Engineering a Nanobody Against a Pyocin Knob Domain

The surface covered by this nanobody consisted of a short helix, the loop that followed it, and a few nearby side chains. It belonged to a pyocin knob domain-containing protein from Sellimonas, and the sequence used may represent just one domain of that protein.

Target sequence: MYGGTEIPKNSDMNSYNKFGNYYCPTNSAALTLKNAPFTEAFTMTVEAAAGIPDKYQGQIYRRLGDGAIAYRYYSNDGSRWLDYVYFVGKSSLTN

Starting nanobody: QVQLQESGGGLVQAGGSLRLSCAAAGRTSSLYLIGWFRQAPGKEREFVGTMVLSNGTTYYADSVKGRFIISRDNAKNTVYLQMNSLKPEDTAVYYCAANSSPLGALYNAKYWGQGTQVTVSS

Co-folded model of the target and the binder:
Amino acid sequence: MYGGTEIPKNSDMNSYNKFGNYYCPTNSAALTLKNAPFTEAFTMTVEAAAGIPDKYQGQIYRRLGDGAIAYRYYSNDGSRWLDYVYFVGKSSLTN
Amino acid sequence: QVQLQESGGGLVQAGGSLRLSCAAAGRTSSLYLIGWFRQAPGKEREFVGTMVLSNGTTYYADSVKGRFIISRDNAKNTVYLQMNSLKPEDTAVYYCAANSSPLGALYNAKYWGQGTQVTVSS
């Protein structure tokens, strides 16, 4: 069984710049996070921009409840995360 | 466009109870969440609990689950934090925060109150 790395409660999503798969399993955990794109549970992947190691890391988030997607890249000059871009997903809600 | 005002803080003995209020004024019909944070001296501000206003669903940090209860009075645009079985580690300034959307982090909420001090003595 494959699993991602659980994001600890109270984490800052600006610190997640290492390549990998991550998850925030509950809404209560998501609510503790700084700089997250959602107040609800999600999965997240950190990816590298093609061909440029240690720069241009991207974060892609998938919200568990309805499949909404949020995406951002670290800036070209290496100084900050760019603003999130949001895409509305279509999925059935369980609650 | 929304103003939040906390009240109800004070000094209380360990094991005691206290109820905080967060009164919302202004364009409150646009709010999605109202929640509570706290900050102890020398520590980072931490999430305590929140209510989704459309359906009344509540969420709590693990450290307070079972002891703290969030409720509301829609007629007064007020959300309450009932704090029971208080412990010295609950000592902090308590902040009310609100956001108009499930997007973004509640830590980055647009609206914040001024804070109210809660001190739990042993």
């Amino acid at each position: 069984m494959y699993g991602g790395t659980e994001i600890p409660k109270n984490s800052d999503m600006n610190s997640y710049n290492k390549f990998g798969n991550y998850y925030c399993p509950t809404n209560s955990a998501a609510l503790t996070l700084k700089n997250a794109p959602f107040t609800e549970a999600f999965t997240m992947t950190v990816e590298a921009a093609a061909g440029i190691p240690d720069k241009y890391q991207g974060q892609i988030y998938r919200r568990l409840g309805d499949g909404a997607i949020a995406y951002r890249y670290y800036s070209n000059d290496g100084s900050r995360w760019l603003d999130y871009v949001y895409f509305v997903g279509k999925s059935s809600l369980t609650n | 466009q929304v103003q939040l005002q906390e009240s109800g803080g004070g000094l209380v003995q360990a094991g005691g109870s206290l109820r905080l209020s967060c009164a919302a004024a202004g364009r409150t019909s646009s709010l999605y969440l109202i929640g509570w944070f706290r900050q102890a001296p020398g520590k980072e501000r931490e999430f305590v609990g929140t209510m989704v206003l459309s359906n009344g669903t509540t969420y709590y940090a693990d450290s307070v689950k079972g002891r703290f209860i969030i409720s509301r009075d829609n007629a007064k645009n007020t959300v309450y934090l009932q704090m029971n079985s208080l412990k010295p580690e609950d000592t902090a300034v308590y902040y009310c925060a609100a956001n108009s959307s499930p997007l973004g982090a509640l830590y980055n909420a647009k609206y914040w109150g001024q804070g109210t001090q809660v001190t739990v003595s042993s």

Residues are numbered sequentially along each chain, without an antibody numbering scheme. All structures and outcomes described here were computed, and none has been tested in the laboratory.

In the starting model, the binder's Phe47, Thr50, Tyr59 and Leu106 gathered around Leu31 on the target helix. CDR3 ran along the following loop, where binder residues 102, 104 and 105 formed backbone hydrogen bonds with target Thr39, Pro37 and Ala36, respectively. The framework residues Glu44 and Asp62 made salt bridges with target Lys34 and Lys9. Each step introduced a mutation into the best design so far, called the reference, and was judged against it.

The first step put leucine in place of Gly104 in CDR3, and predicted affinity was lower. The glycine had shared a backbone hydrogen bond with target Pro37, whereas the variant could not be placed on the target with confidence. Glycine has no side chain and allows close approach between backbones, so leucine may have been too much for the space. The starting design remained the reference.

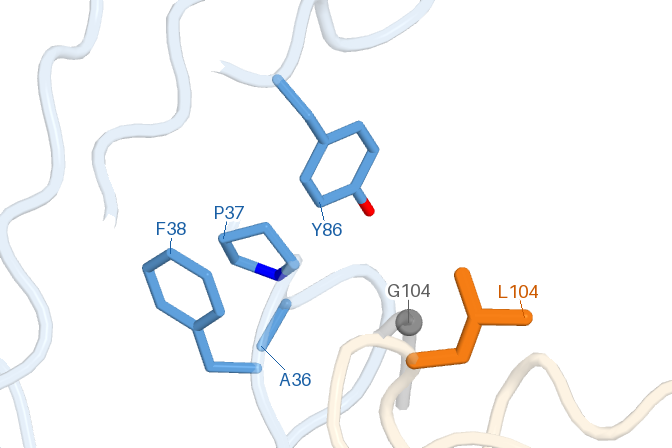
Leucine in place of Gly104 near target Ala36, Pro37, Phe38 and Tyr86, with the old side chain in gray, the new one in orange and target residues in blue. In every panel, a dashed line is a polar contact in that particular model; the text counts only contacts that most of the models share.

Histidine in place of the binder's Leu33, in CDR1, left predicted affinity about the same. Both side chains rested against target Thr39. The more polar ring apparently did the leucine's job without adding to it, and the mutation was not kept.

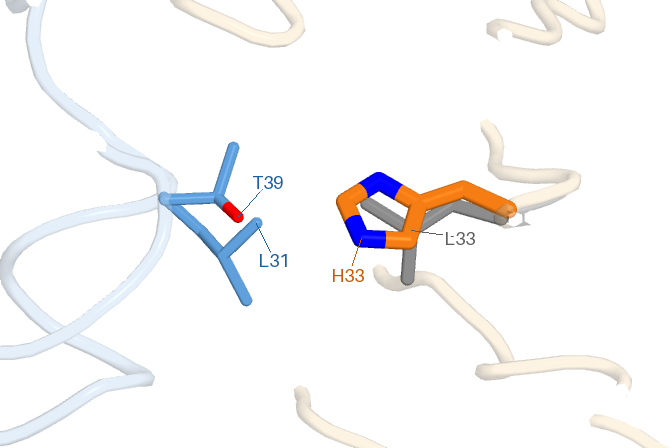
Histidine in place of binder Leu33, with target Leu31 and Thr39.

Glutamate in place of Leu103, in CDR3, outperformed the reference in silico. The leucine had packed against target Phe38 and Tyr86. Glutamate preserved that packing, reached Val88 and formed a salt bridge with target Arg63, although binder Tyr107 lost its contact with the target's Leu33. The likely explanation was that glutamate suited both parts of this site: its methylene groups could lie against the aromatic rings while its carboxylate paired with the arginine. This design became the reference.

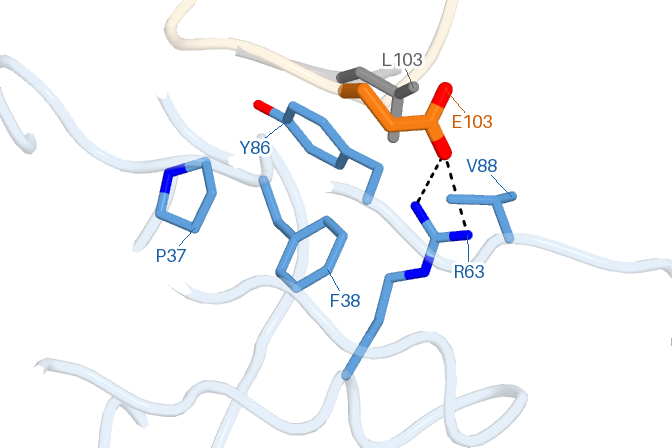
Glutamate in place of Leu103, with target Pro37, Phe38, Arg63, Tyr86 and Val88.

The next step placed arginine at binder position 33, instead of leucine, and was predicted to impair binding severely. Where leucine had touched target Thr39, the variant gave no reliable complex to inspect. Since histidine had been tolerated, polarity alone was an unlikely cause. Arginine's length and positive charge may have been hard to accommodate. Leucine stayed.

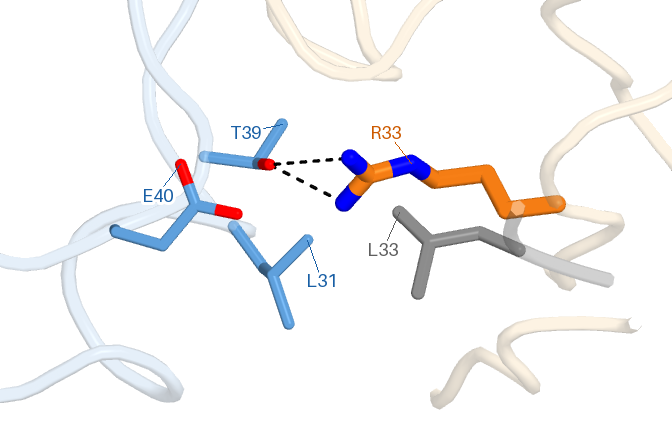
Arginine in place of binder Leu33, with target Leu31, Thr39 and Glu40.

With tryptophan in place of the newly introduced Glu103, the design underperformed in silico, and its position on the target became uncertain. Glutamate had combined packing on target Phe38, Tyr86 and Val88 with the salt bridge to Arg63. An indole ring might seem a natural partner for aromatic neighbors, but it is bulky and cannot supply a negative charge. Either feature could have counted against it, and Glu103 was retained.

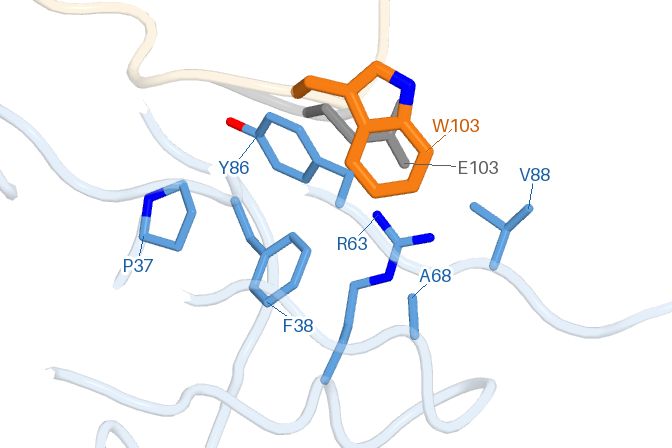
Tryptophan in place of Glu103, with target Pro37, Phe38, Arg63, Ala68, Tyr86 and Val88.

Serine in place of Gly104 was predicted to be harmful. The glycine's backbone had bonded to target Pro37, but with serine no dependable binding arrangement emerged. Serine is small and polar, so the trouble seen with leucine was probably not just a matter of bulk or hydrophobicity. Even a short side chain might crowd the target or restrict the backbone angles open to CDR3. The reference was unchanged.

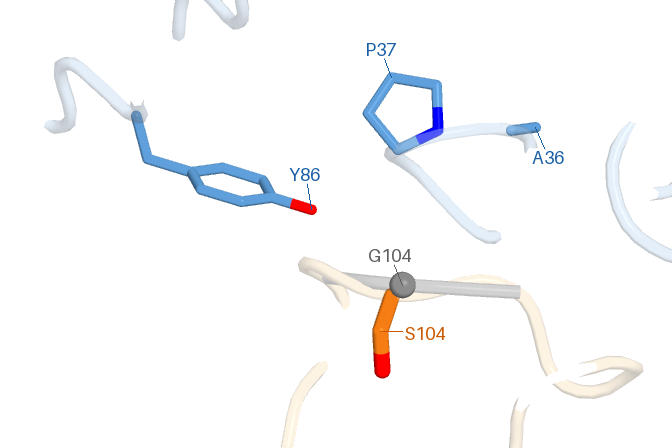
Serine in place of Gly104, with target Ala36, Pro37 and Tyr86.

Aspartate in place of Asn99, earlier in CDR3, lowered predicted affinity and was set aside. The asparagine had only grazed target Thr39, yet the variant could not be confidently positioned. So marginal a contact did not explain the result. Exchanging a neutral amide for a charged carboxylate may have disturbed the binder's own loop.

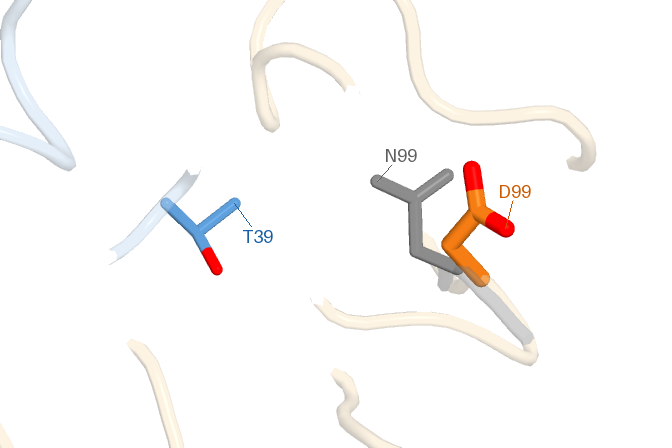
Aspartate in place of Asn99, with target Thr39.

Lysine in place of Tyr107, also in CDR3, made predicted affinity much lower. The tyrosine had lain against target Thr32 and Lys34, and without it the modelled complex was unreliable. Lysine offers no broad, flat face for packing, and it would bring a positive charge close to that of target Lys34. Both effects were plausible contributors. The reference kept its tyrosine.

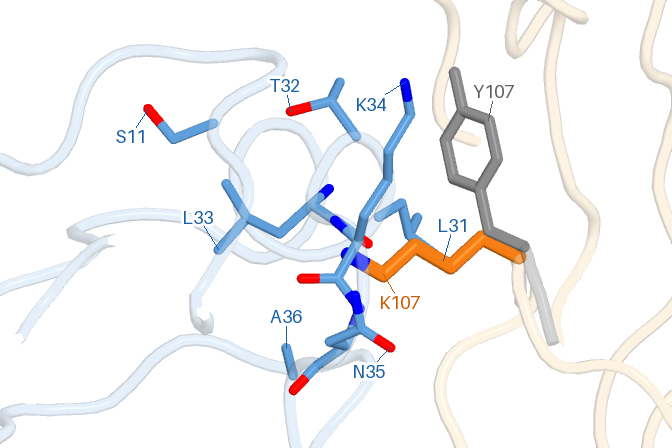
Lysine in place of Tyr107, with the variant laid onto the earlier design's pose beside target Ser11, Leu31, Thr32, Leu33, Lys34, Asn35 and Ala36.

Phenylalanine in place of the neighboring Leu106 was predicted to improve binding greatly. Both residues packed against target Leu31, so no new partner accounted for the gain. A reasonable inference was that the larger, flat ring filled the space beside this hydrophobic side chain more completely, or better supported CDR3 against the rest of the nanobody. The design carrying Glu103 and Phe106 became the reference.

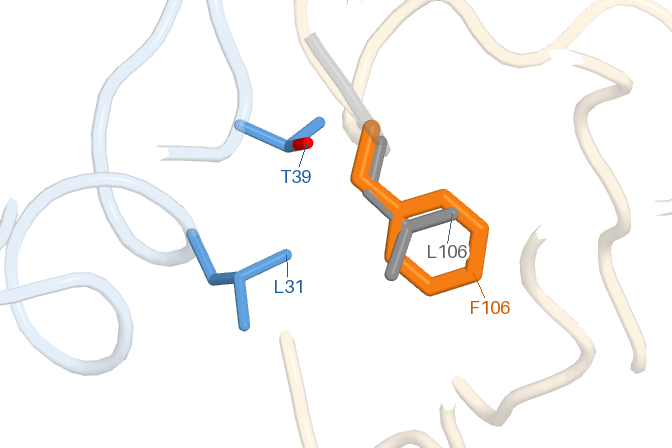
Phenylalanine in place of Leu106, with target Leu31 and Thr39.

Arginine in place of Gly104 underperformed this reference in silico. By now the glycine's backbone was hydrogen bonded to target Tyr86 as well as Pro37. Arginine lost these bonds and merely brushed target Ala36, Pro37, Thr39 and Tyr86. Binder Glu103 picked up a backbone hydrogen bond to Tyr86, suggesting that the loop had shifted to make room, but this evidently did not compensate. Glycine was kept.

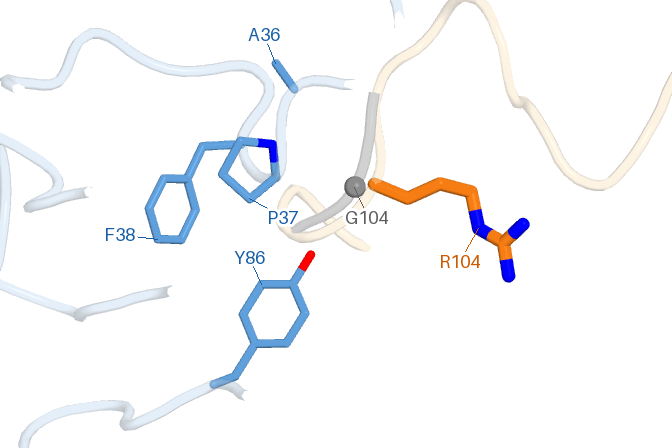
Arginine in place of Gly104, with target Ala36, Pro37, Phe38 and Tyr86.

In CDR2, serine in place of Tyr59 caused a large fall in predicted affinity. The tyrosine had formed a hydrogen bond with target Asn27 and packed along Asn27, Ser28 and Leu31 of the helix. No trustworthy placement was found for the variant, which was discarded. Serine also carries a hydroxyl group, but it probably could neither reach as far nor replace the surface of the ring.

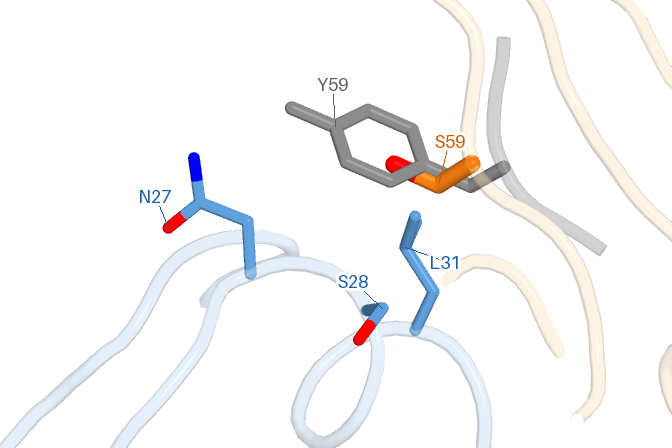
Serine in place of Tyr59, with target Asn27, Ser28 and Leu31.

Isoleucine in place of Phe106 was predicted to be very harmful. The ring had sat against target Leu31, whereas the isoleucine variant had no well-defined position on the target. Hydrophobicity alone thus seemed insufficient here. Isoleucine is smaller than phenylalanine and branches next to the backbone, and its shape may have fitted the site poorly. Phe106 remained.

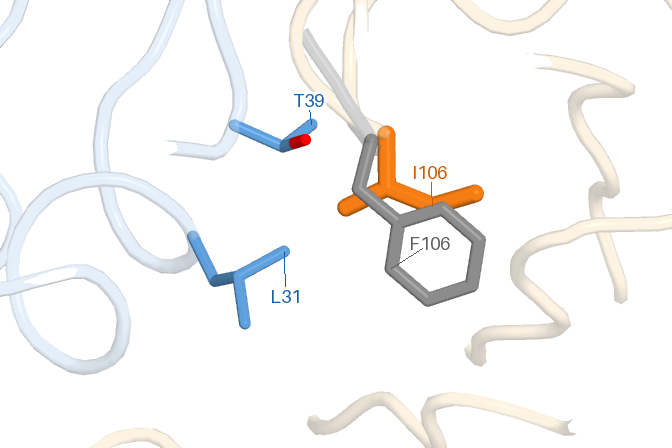
Isoleucine in place of Phe106, with target Leu31 and Thr39.

With arginine in place of Tyr59, predicted affinity was far lower, and the mutation was not adopted. The tyrosine's hydrogen bond to target Asn27 and its packing along the helix gave way to an uncertain model. Arginine has ample reach and can donate hydrogen bonds, but a flexible, charged side chain was probably a poor substitute for a rigid ring beside target Leu31.

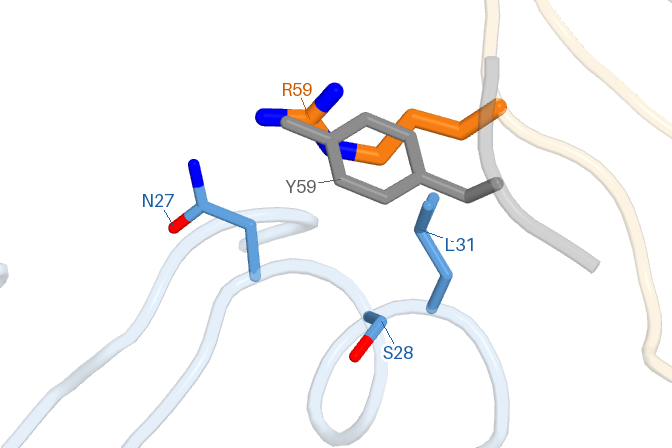
Arginine in place of Tyr59, with target Asn27, Ser28 and Leu31.

Methionine in place of binder Leu33 was predicted to be helpful. The leucine had contacted target Thr39, but methionine packed against target Leu31 instead. Its unbranched, flexible side chain apparently let it join the hydrophobic cluster around that residue. This reading also fitted the earlier mutations, since histidine had stayed with Thr39, and arginine, though long, would have brought a charge toward the cluster. Met33 joined Glu103 and Phe106 in the new reference.

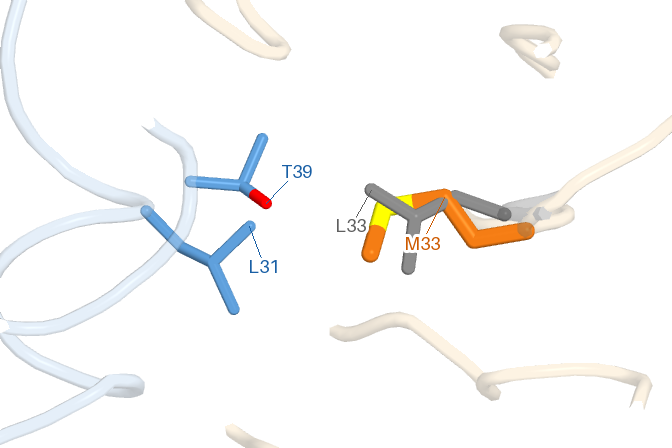
Methionine in place of binder Leu33, with target Leu31 and Thr39.

Isoleucine in place of Tyr59 was predicted to impair binding. It still packed against target Ser28 and Leu31, but the hydrogen bond and packing with Asn27 disappeared. Elsewhere, binder Asp62 no longer packed against target Lys9. Isoleucine seemed to supply the nonpolar part of tyrosine's role without its reach or hydroxyl group, which may explain why the predicted loss was milder than with serine or arginine. Tyr59 was retained.

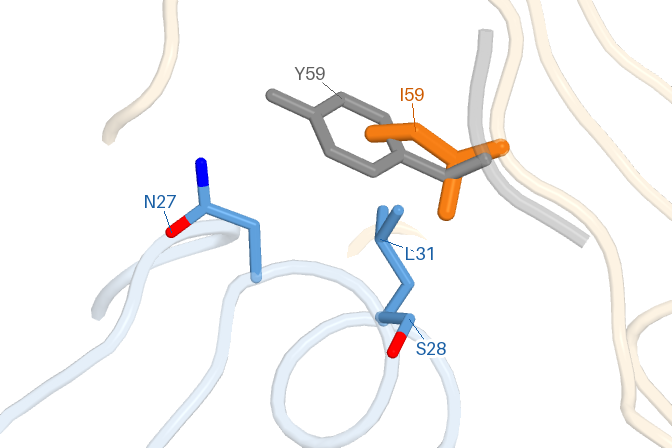
Isoleucine in place of Tyr59, with target Asn27, Ser28 and Leu31.

When tyrosine was put in place of Pro102, in CDR3, the design underperformed badly in silico. The proline's backbone had been hydrogen bonded to target Thr39, including its main chain, and the variant yielded no credible complex. Proline restricts backbone rotation and may have held the loop in the shape needed for this pairing. Tyrosine would remove that restraint while adding considerable bulk. The reference stood.

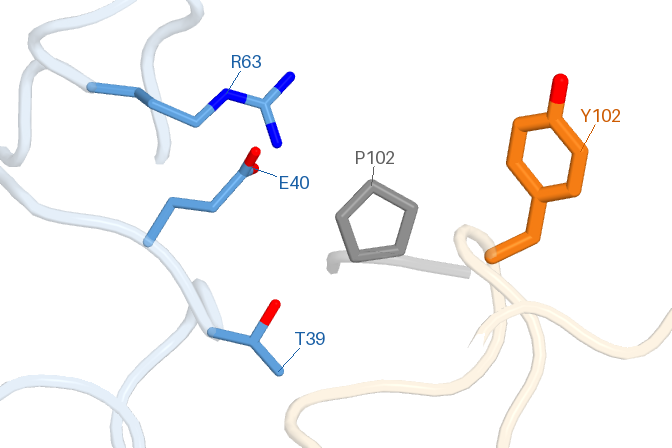
Tyrosine in place of Pro102, with the variant laid onto the earlier design's pose beside target Thr39, Glu40 and Arg63.

Histidine in place of Gly104 gave lower predicted affinity and was not kept. The backbone hydrogen bond with target Pro37 survived, but the one to Tyr86 was lost, and binder Glu103 bonded to Tyr86 through its backbone instead. Preserving the Pro37 bond was therefore not enough. Taken with leucine, serine and arginine, this suggested that the loop fitted best with no side chain at position 104.

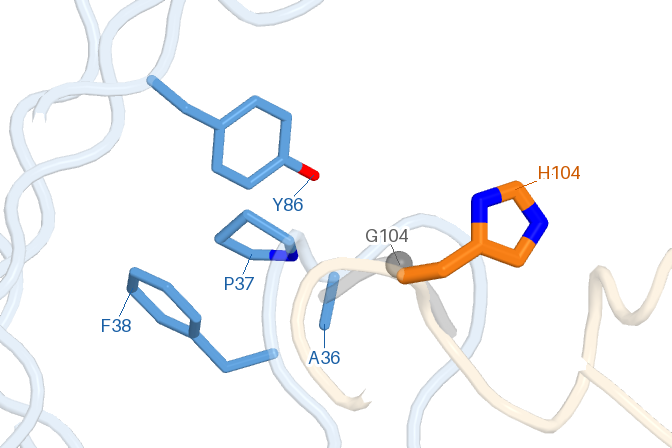
Histidine in place of Gly104, with target Ala36, Pro37, Phe38 and Tyr86.

The best design overall carried methionine in place of Leu33, glutamate in place of Leu103 and phenylalanine in place of Leu106. It far outperformed the starting nanobody in silico, although its modelled interface was only moderately certain.

Final nanobody: QVQLQESGGGLVQAGGSLRLSCAAAGRTSSLYMIGWFRQAPGKEREFVGTMVLSNGTTYYADSVKGRFIISRDNAKNTVYLQMNSLKPEDTAVYYCAANSSPEGAFYNAKYWGQGTQVTVSS

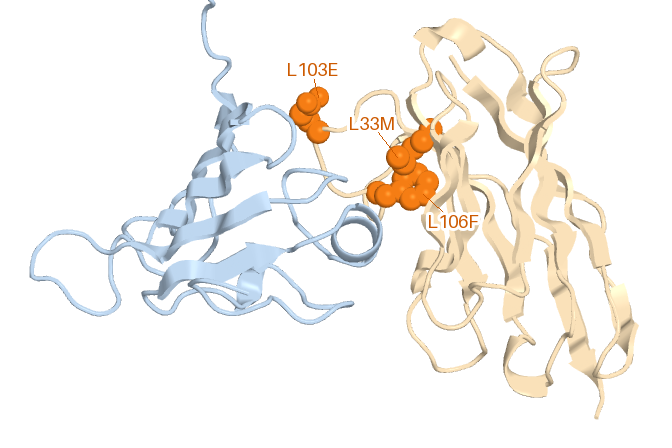
The whole final complex, with the target in pale blue, the binder in pale orange and the side chains that differ from the start as orange spheres.

The predictions favored a binder that enclosed target Leu31 with well-fitted, largely nonpolar side chains: flexible methionine at binder position 33 and aromatic phenylalanine at 106, alongside Phe47 and Thr50. They favored tyrosine at 59, to cover the helix and hydrogen bond to target Asn27, and at 107, to lie against target Thr32, Leu33 and Lys34. At 103 they favored an acidic side chain able to pack on target Phe38 and Tyr86 while pairing with Arg63. The framework salt bridges to target Lys9 and Lys34 persisted, but their importance was not tested.

Along the target loop from Ala36 to Thr39, the predictions favored close backbone pairing with binder Pro102, Gly104 and Ala105. They argued against every side chain tried at 104, against bulky aromatics at 102 and 103, and against aspartate at 99. They also disfavored positive charge at 33, 59 and 107, and smaller side chains in place of the rings at 59 and 106.